# A minibinder against a DUF2007 domain-containing protein

The target is a DUF2007 domain-containing protein from a Gemmatimonadota bacterium.

Target sequence: MIEGWTEVYAPGDEVEAQLLEGALRAEGIDAQVYSQQDHVYLVHVGELGRIRLLVPNDKVERALQIVREYLETGRTMAPTCPSCGQPYEPGDPVCPACGASLTQ

Starting design, a 92-residue minibinder: GVSRREARIVNRLFLALNRFDSPEMREIIVKNAIKHGALLVVRSFANQALAAKSPKIRRKVIAFFELLRKKLPKSDKELRKFIDFNIRRLRQ

Backbone model:
């Protein structure tokens, strides 16, 4: 718990964290990214390696708006194949348009 | 093929182009494109822009390509040629 700061999102990786930090800072919000990778005491697996996006308490409402807009943009765009650019269904092992592998 | 992690990163960068008019976002998008595979990002963004058939998306991708080209070392001649080729494709 960091005094004066509130977690507004938990990015899934460092790239998402940087993008959201940048969007927040572009609007004057002093966002901080924090990882608790070294604080392993509990058996709870879901807490390991978690990335946290923190903002000052007086900026929480605006920060949540920005995070919500980001999530809505991602939800309204179908995933697209990096090889051919056509949309595909989440979970597809191959692109239905060009046959490129979409999984590892 | 492209790994799930690579695909996720490229798609997140592509979505971030919605905020490309922000200088902060321009810096972050270009930095991560270079760090995680500029060739893959260029190929993917060009293909996605062509498939979308949207002049707005094409303009944003072209703007990104022009900035990326400026940030690349001059020694990356083949990647610069590939970027120029794809800018021409998108302007047709």
């Amino acid at each position: 718990m960091i005094e004066g700061w509130t977690e507004v999102y938990a990015p899934g990786d460092e790239v998402e964290a940087q993008l959201l930090e940048g969007a927040l800072r572009a609007e004057g919000i002093d966002a901080q990214v924090y990882s608790q990778q070294d604080h392993v005491y509990l058996v709870h697996v879901g807490e390991l390696g978690r990335i946290r996006l923190l903002v000052p308490n007086d900026k929480v409402e605006r920060a949540l708006q920005i995070v919500r807009e980001y999530l809505e943009t991602g939800r309204t765009m179908a995933p697209t194949c990096p090889s051919c650019g056509q949309p595909y269904e989440p979970g597809d092992p191959v692109c239905p348009a060009c046959g490129a592998s979409l999984t590892q | 093929g492209v790994s799930r992690r690579e695909a996720r990163i490229v798609n997140r960068l592509f979505l971030a182009l919605n905020r490309f008019d922000s200088p902060e976002m321009r810096e972050i998008i270009v930095k991560n494109a270079i760090k995680h595979g500029a060739l893959l990002v260029v190929r993917s963004f060009a293909n996605q822009a062509l498939a979308a058939k949207s002049p707005k998306i094409r303009r944003k991708v072209i703007a990104f390509f022009e900035l990326l080209r400026k940030k690349l070392p001059k020694s990356d001649k083949e990647l610069r040629k590939f970027i120029d080729f794809n800018i021409r494709r998108l302007r047709q």

The starting design rests its first two helices against the target. Binder Ile9, Leu13, Ala16, Met25, Ile28, Asn32 and His36 cover a helical surface around target Val15 and Leu19, while binder Phe14 and Leu15 meet target Met77. Binder Arg5, Arg8, Arg12 and Arg19 form salt bridges with acidic target residues.

All structures and changes in binding described here are computed, and none has been confirmed by measurement. Each design carries one replacement in the binder and is compared with the parent, the best design up to that point.

1. All told, the I9M variant is predicted to bind more weakly than the parent. Ile9, in the first helix, lies against target Val15. Methionine is longer and more flexible and may fit less well, but the variant has no reliable pose in which to check this.

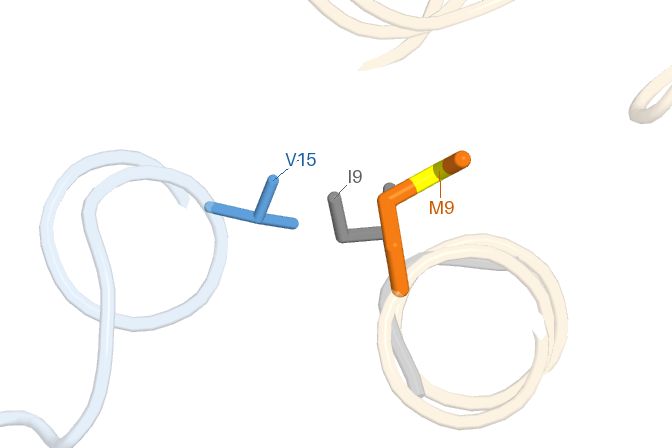
I9M beside target Val15, with the old side chain gray, the new one orange and target residues blue. Here and below, any dashes link polar atoms that lie close in one sampled model; the text follows the consensus of the predictions, so the two can differ.

2. With I28V, predicted affinity is essentially unaltered. Ile28, in the second helix, contacts target Gln18 and Leu19, whereas the shorter valine retains only Gln18. The pose shifts and binder Leu15 and Arg19 reach target Thr73, which may offset the losses. Isoleucine stays.

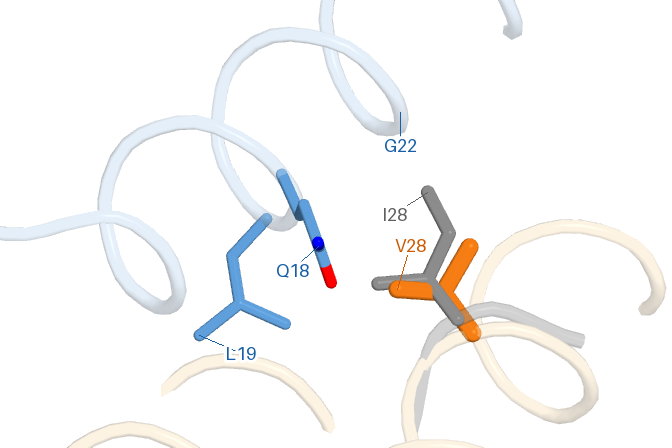
I28V with target Gln18, Leu19 and Gly22.

3. Modelling places S22N level with the parent. Serine and asparagine at this loop position both merely graze target Ala26, so the exchange of small polar residues probably matters little. Binder Arg19 loses its salt bridge to target Glu69 without evident cost. Serine stays.

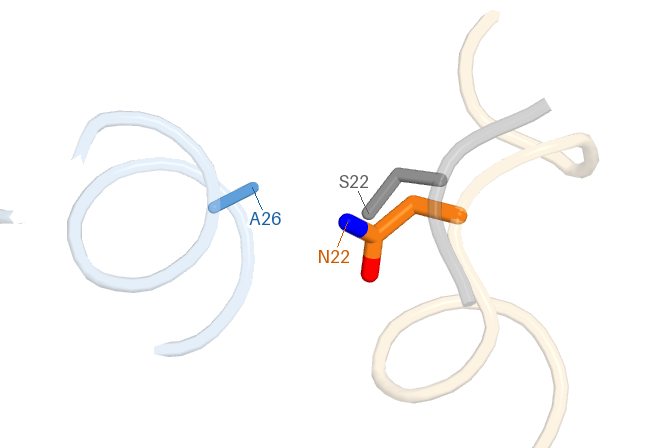
S22N beside target Ala26.

4. The Q48W variant is expected to bind about as well as the parent. Gln48, in the third helix, only brushes target Gly85, while the broad indole reaches target Met77 and Thr80. The pose shifts, however, and binder Ile28 leaves target Leu19, so the new packing may come at the expense of the old. Glutamine stays.

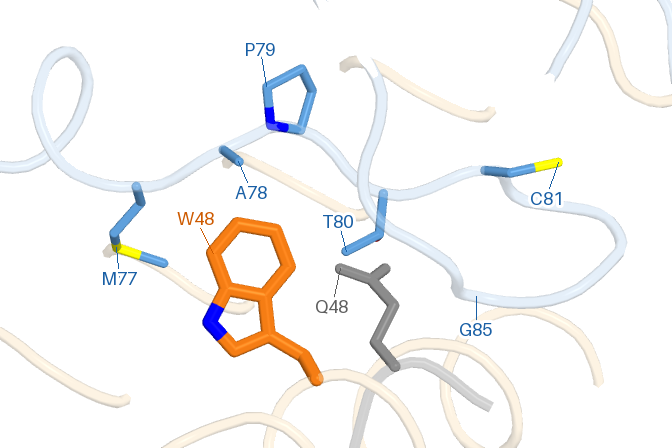
Q48W with target Met77, Thr80, Gly85 and their neighbours.

5. For I29Y, computed affinity is about the same. Tyrosine at this second-helix position packs against target Leu19, which isoleucine hardly reaches. Binder Phe20 also gains packing, but binder Arg19 loses its salt bridges to target Glu27 and Glu69. These changes appear to cancel, and isoleucine stays.

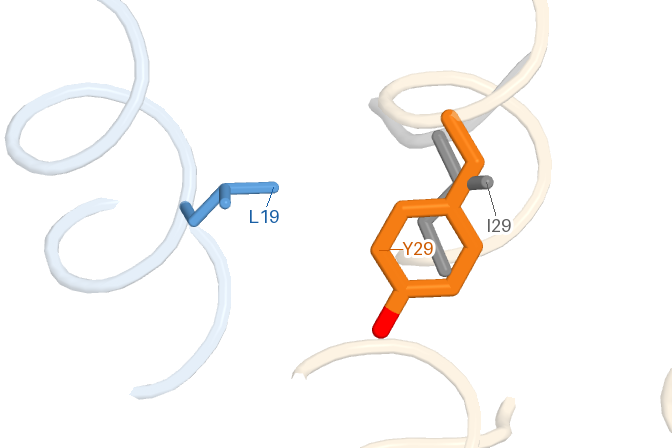
I29Y beside target Leu19.

6. I9H ranks alongside the parent in predicted binding. The more polar histidine makes only glancing contact with target Val15. The pose shifts, and binder Arg12 leaves its salt bridge with target Asp13 to hydrogen-bond to the backbone of target Tyr70 and Leu71. This rearrangement may compensate for the lost packing. Isoleucine stays.

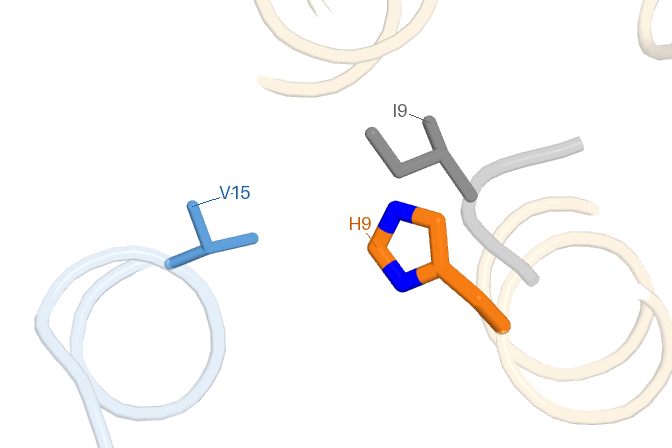
I9H beside target Val15.

7. On balance, the R19H variant is predicted to bind more weakly. Arg19, in the first helix, lies on target Ala23 and pairs with target Glu27 and Glu69. The variant cannot be placed with confidence. Since those salt bridges lapse harmlessly in other designs, histidine's shorter reach may matter as much as its lack of a steady charge.

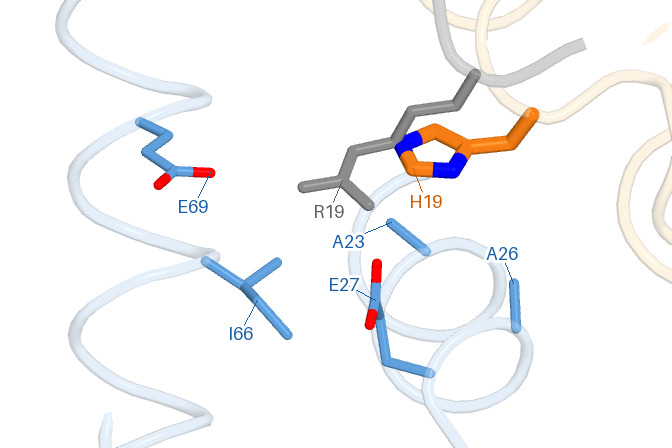
R19H with target Ala23, Glu27, Glu69 and nearby residues.

8. With N47T, predicted affinity improves, and this design becomes the parent. Asn47, in the third helix, has no lasting contact, whereas threonine, with its methyl group, packs against Cys84 in a target loop. The pose shifts, and binder Val2 and Arg4 hydrogen-bond to the backbone of target Ser101 and Leu102. Binder Arg19 loses target Ala23 and Glu27, and binder Ile28 loses target Leu19, but the added hold on the target's C-terminal region seems to outweigh this.

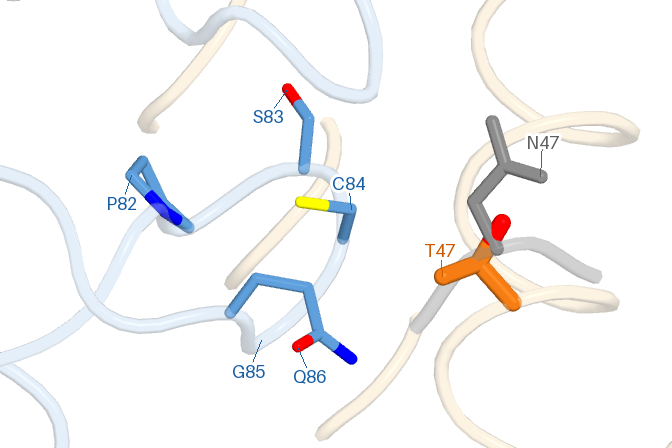
N47T with the target loop from Pro82 to Gln86, including Cys84.

9. On the Thr47 parent, modelling places I28V lower. Both side chains contact target Gln18, and the one loss is binder Arg12's packing against target Glu16, so the contacts explain little. The same replacement is neutral in design 2, which suggests that its effect depends on the pose.

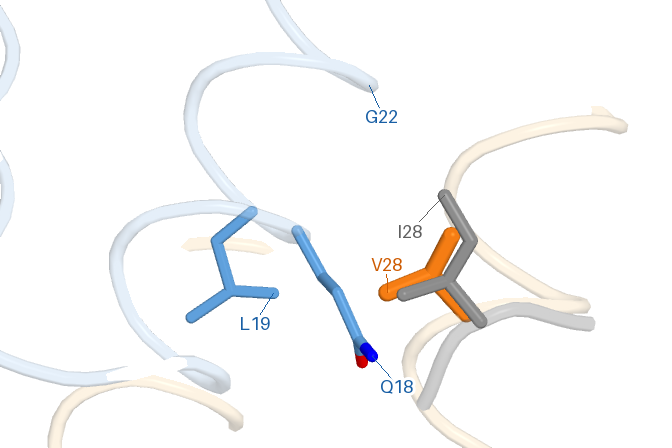
I28V in the Thr47 background, with target Gln18, Leu19 and Gly22.

10. The L13V variant is expected to bind far more weakly. Leu13, in the first helix, packs against target Leu19 within the hydrophobic patch. Valine is shorter and less favorable in a helix, so it may leave a gap or unsettle the backbone. No dependable pose emerges to distinguish these explanations.

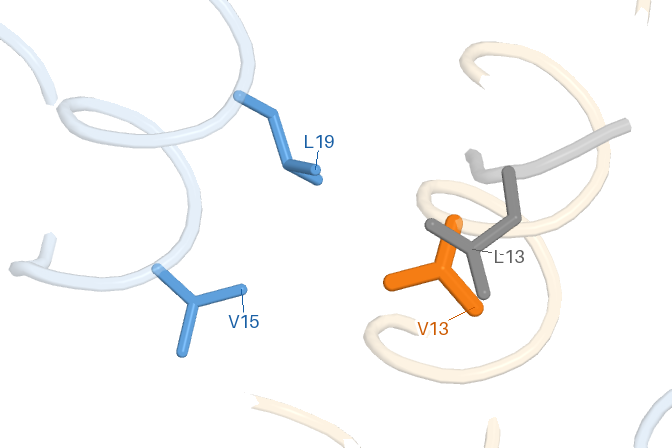
L13V with target Val15 and Leu19.

11. For R12K, computed affinity rises, and the replacement joins Thr47 in the parent. Arg12, in the first helix, forms salt bridges with target Asp13 and Glu16. Lysine keeps the Asp13 bridge and the packing against Glu16. Binder Thr47 gains target Gln86, while binder Val2 loses its backbone bond to target Ser101. The slimmer cation may fit more easily, though the contacts do not clearly account for the gain.

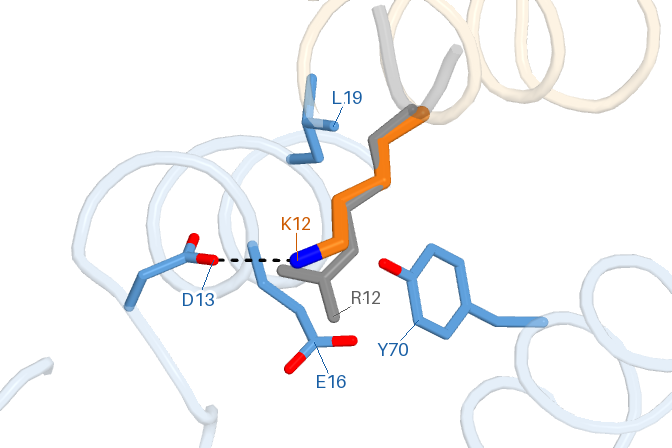
R12K with target Asp13, Glu16, Leu19 and Tyr70.

12. K74E is level with the parent in predicted binding. Neither residue at this binder loop position makes a sustained contact with the target, which probably explains why reversing the charge has so little effect. Lysine stays.

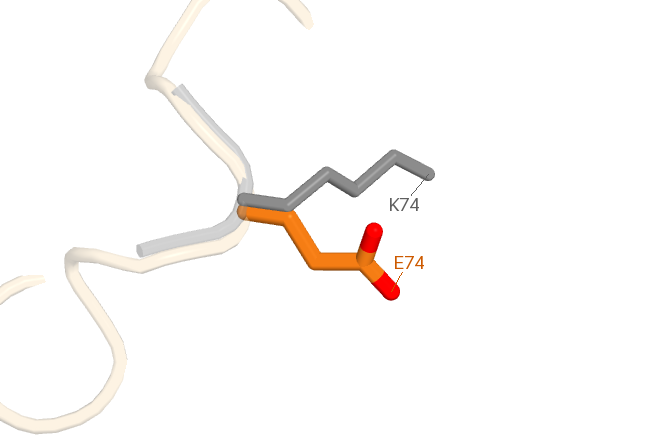
K74E, with no target residue close enough to be drawn.

13. All told, the K12F variant is predicted to bind more weakly. Phenylalanine lies against target Asp13 and Glu16 but cannot replace lysine's salt bridge to Asp13. Covering carboxylates with a nonpolar ring and no countercharge is the likely cost.

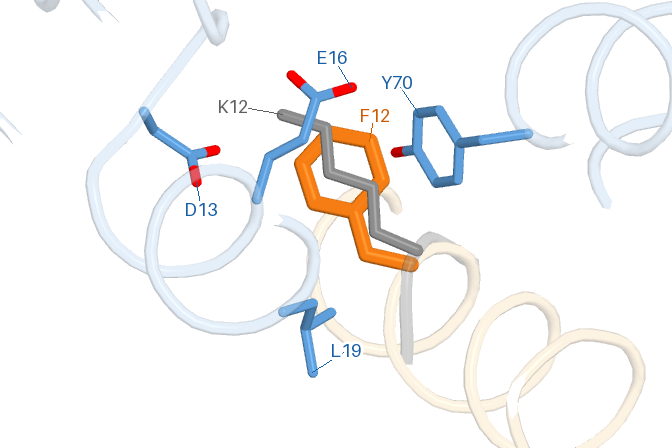
K12F with target Asp13, Glu16, Leu19 and Tyr70.

14. With I29M, expected affinity is little changed. Methionine, like isoleucine, scarcely meets target Leu19, although binder Lys12 gains a salt bridge to target Glu16. Together with the tyrosine result, this suggests a peripheral position that accepts varied large side chains. Isoleucine stays.

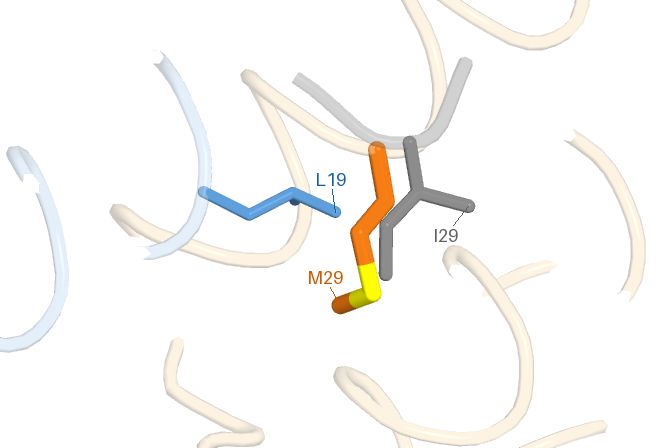
I29M beside target Leu19.

15. Modelling places I9F below the parent. Phenylalanine preserves the packing against target Val15, but binder His36 loses its contact with that same residue. The ring may crowd a neighbour, a problem the smaller histidine ring could have escaped in its shifted pose.

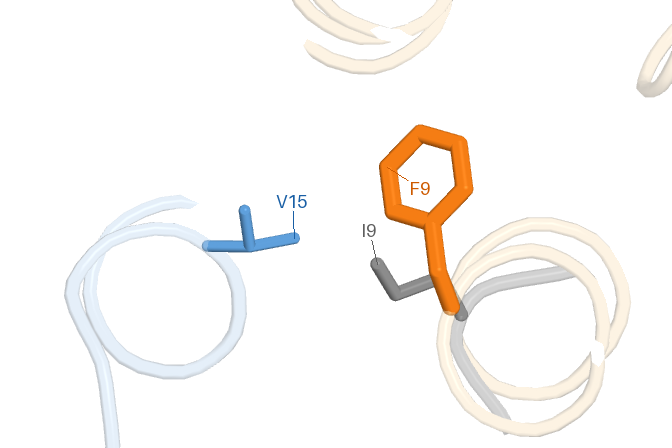
I9F beside target Val15.

16. The I28L variant is predicted to bind much as the parent does. Leucine keeps target Gln18 and also reaches target Leu19, while binder Phe20 trades target Glu69 for target Leu20. An aliphatic side chain of this size appears sufficient with either branching pattern. Isoleucine stays.

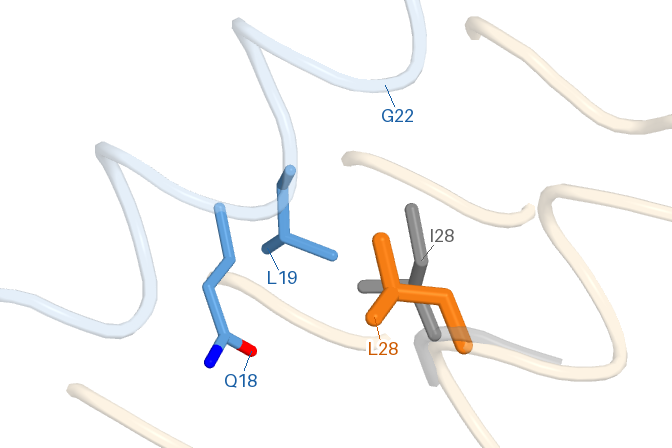
I28L with target Gln18, Leu19 and Gly22.

17. For L40M, computed affinity improves, and the replacement is carried forward with Lys12 and Thr47. Both side chains pack against target Pro82 from the third helix. The difference lies nearby, where binder Val2 now contacts target Ser83 and Ala100 and regains its backbone bond to target Ser101. Unbranched methionine may let the binder's N-terminus settle more closely.

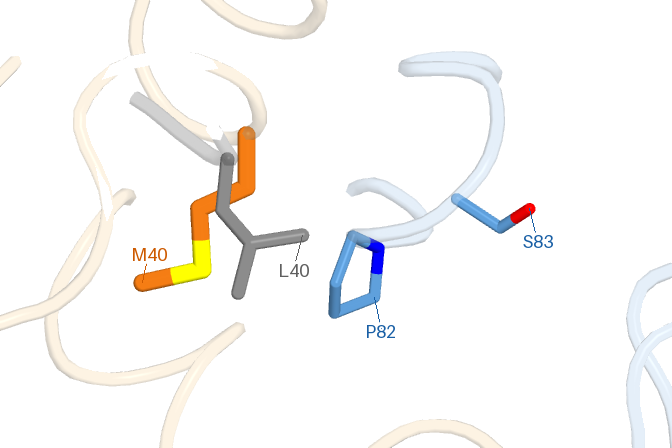
L40M with target Pro82 and Ser83.

18. I9S falls far below the parent in predicted binding. Here neither isoleucine nor serine holds a steady target contact, yet binder His36 loses target Val15, and binder Val2 loses target Ser83 and Ala100. The effect is probably indirect: a small polar residue may give the surrounding binder structure too little support.

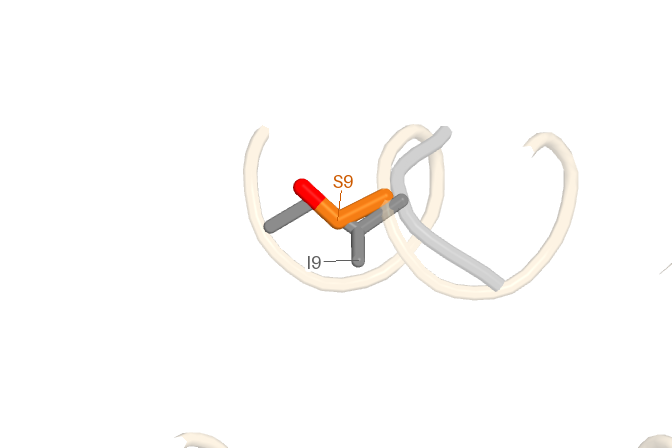
I9S, with no target residue near enough to be drawn.

19. Overall, the L15T variant is expected to bind about the same. Leu15, in the first helix, contacts target Tyr70, Thr73 and Met77. Threonine keeps the first two and exchanges Met77 for Gly74, so a smaller, partly polar residue seems able to cover enough of this surface. Leucine stays.

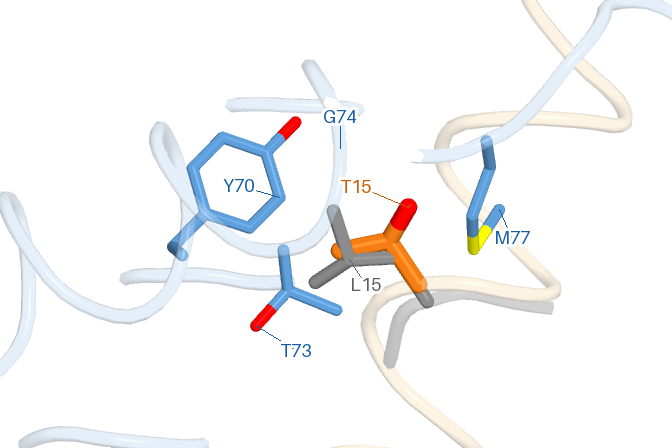
L15T with target Tyr70, Thr73, Gly74 and Met77.

The best design combines N47T, R12K and L40M. It is predicted to bind far more strongly than the starting design, and its interface is modelled with confidence.

Final sequence: GVSRREARIVNKLFLALNRFDSPEMREIIVKNAIKHGALMVVRSFATQALAAKSPKIRRKVIAFFELLRKKLPKSDKELRKFIDFNIRRLRQ

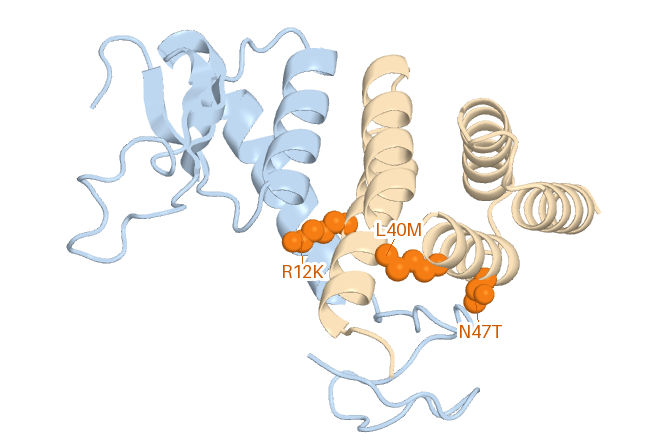
The final complex, with the target pale blue, the binder pale orange and the side chains that differ from the start shown as orange spheres.

The predictions favor a binder that holds both the target's helical surface and its C-terminal loops. On the helices, binder Leu13, Ala16 and Met25 supply nonpolar cover for target Leu19, and binder Asn32 and His36 cover target Val15. Binder position 12 suits a cation facing target Asp13, with lysine preferred to arginine. Binder Arg19 supplies a long, charged side chain that reaches target Glu69 and Thr73. Isoleucine is unsurpassed at binder position 9, and isoleucine or leucine serves at 28.

On the loops, the predictions favor compact threonine at binder position 47, beside target Gly85 and Gln86, and flexible methionine at 40, against target Pro82. Binder Val2 and Arg4 extend this contact through hydrogen bonds to the target backbone. Binder positions 15, 22, 29, 48 and 74 tolerate the replacements tried, without predicted gain.

The modelled results argue most strongly against valine at binder position 13 and serine at 9. They also disfavor methionine or phenylalanine at 9, phenylalanine at 12, histidine at 19 and, once Thr47 is present, valine at 28.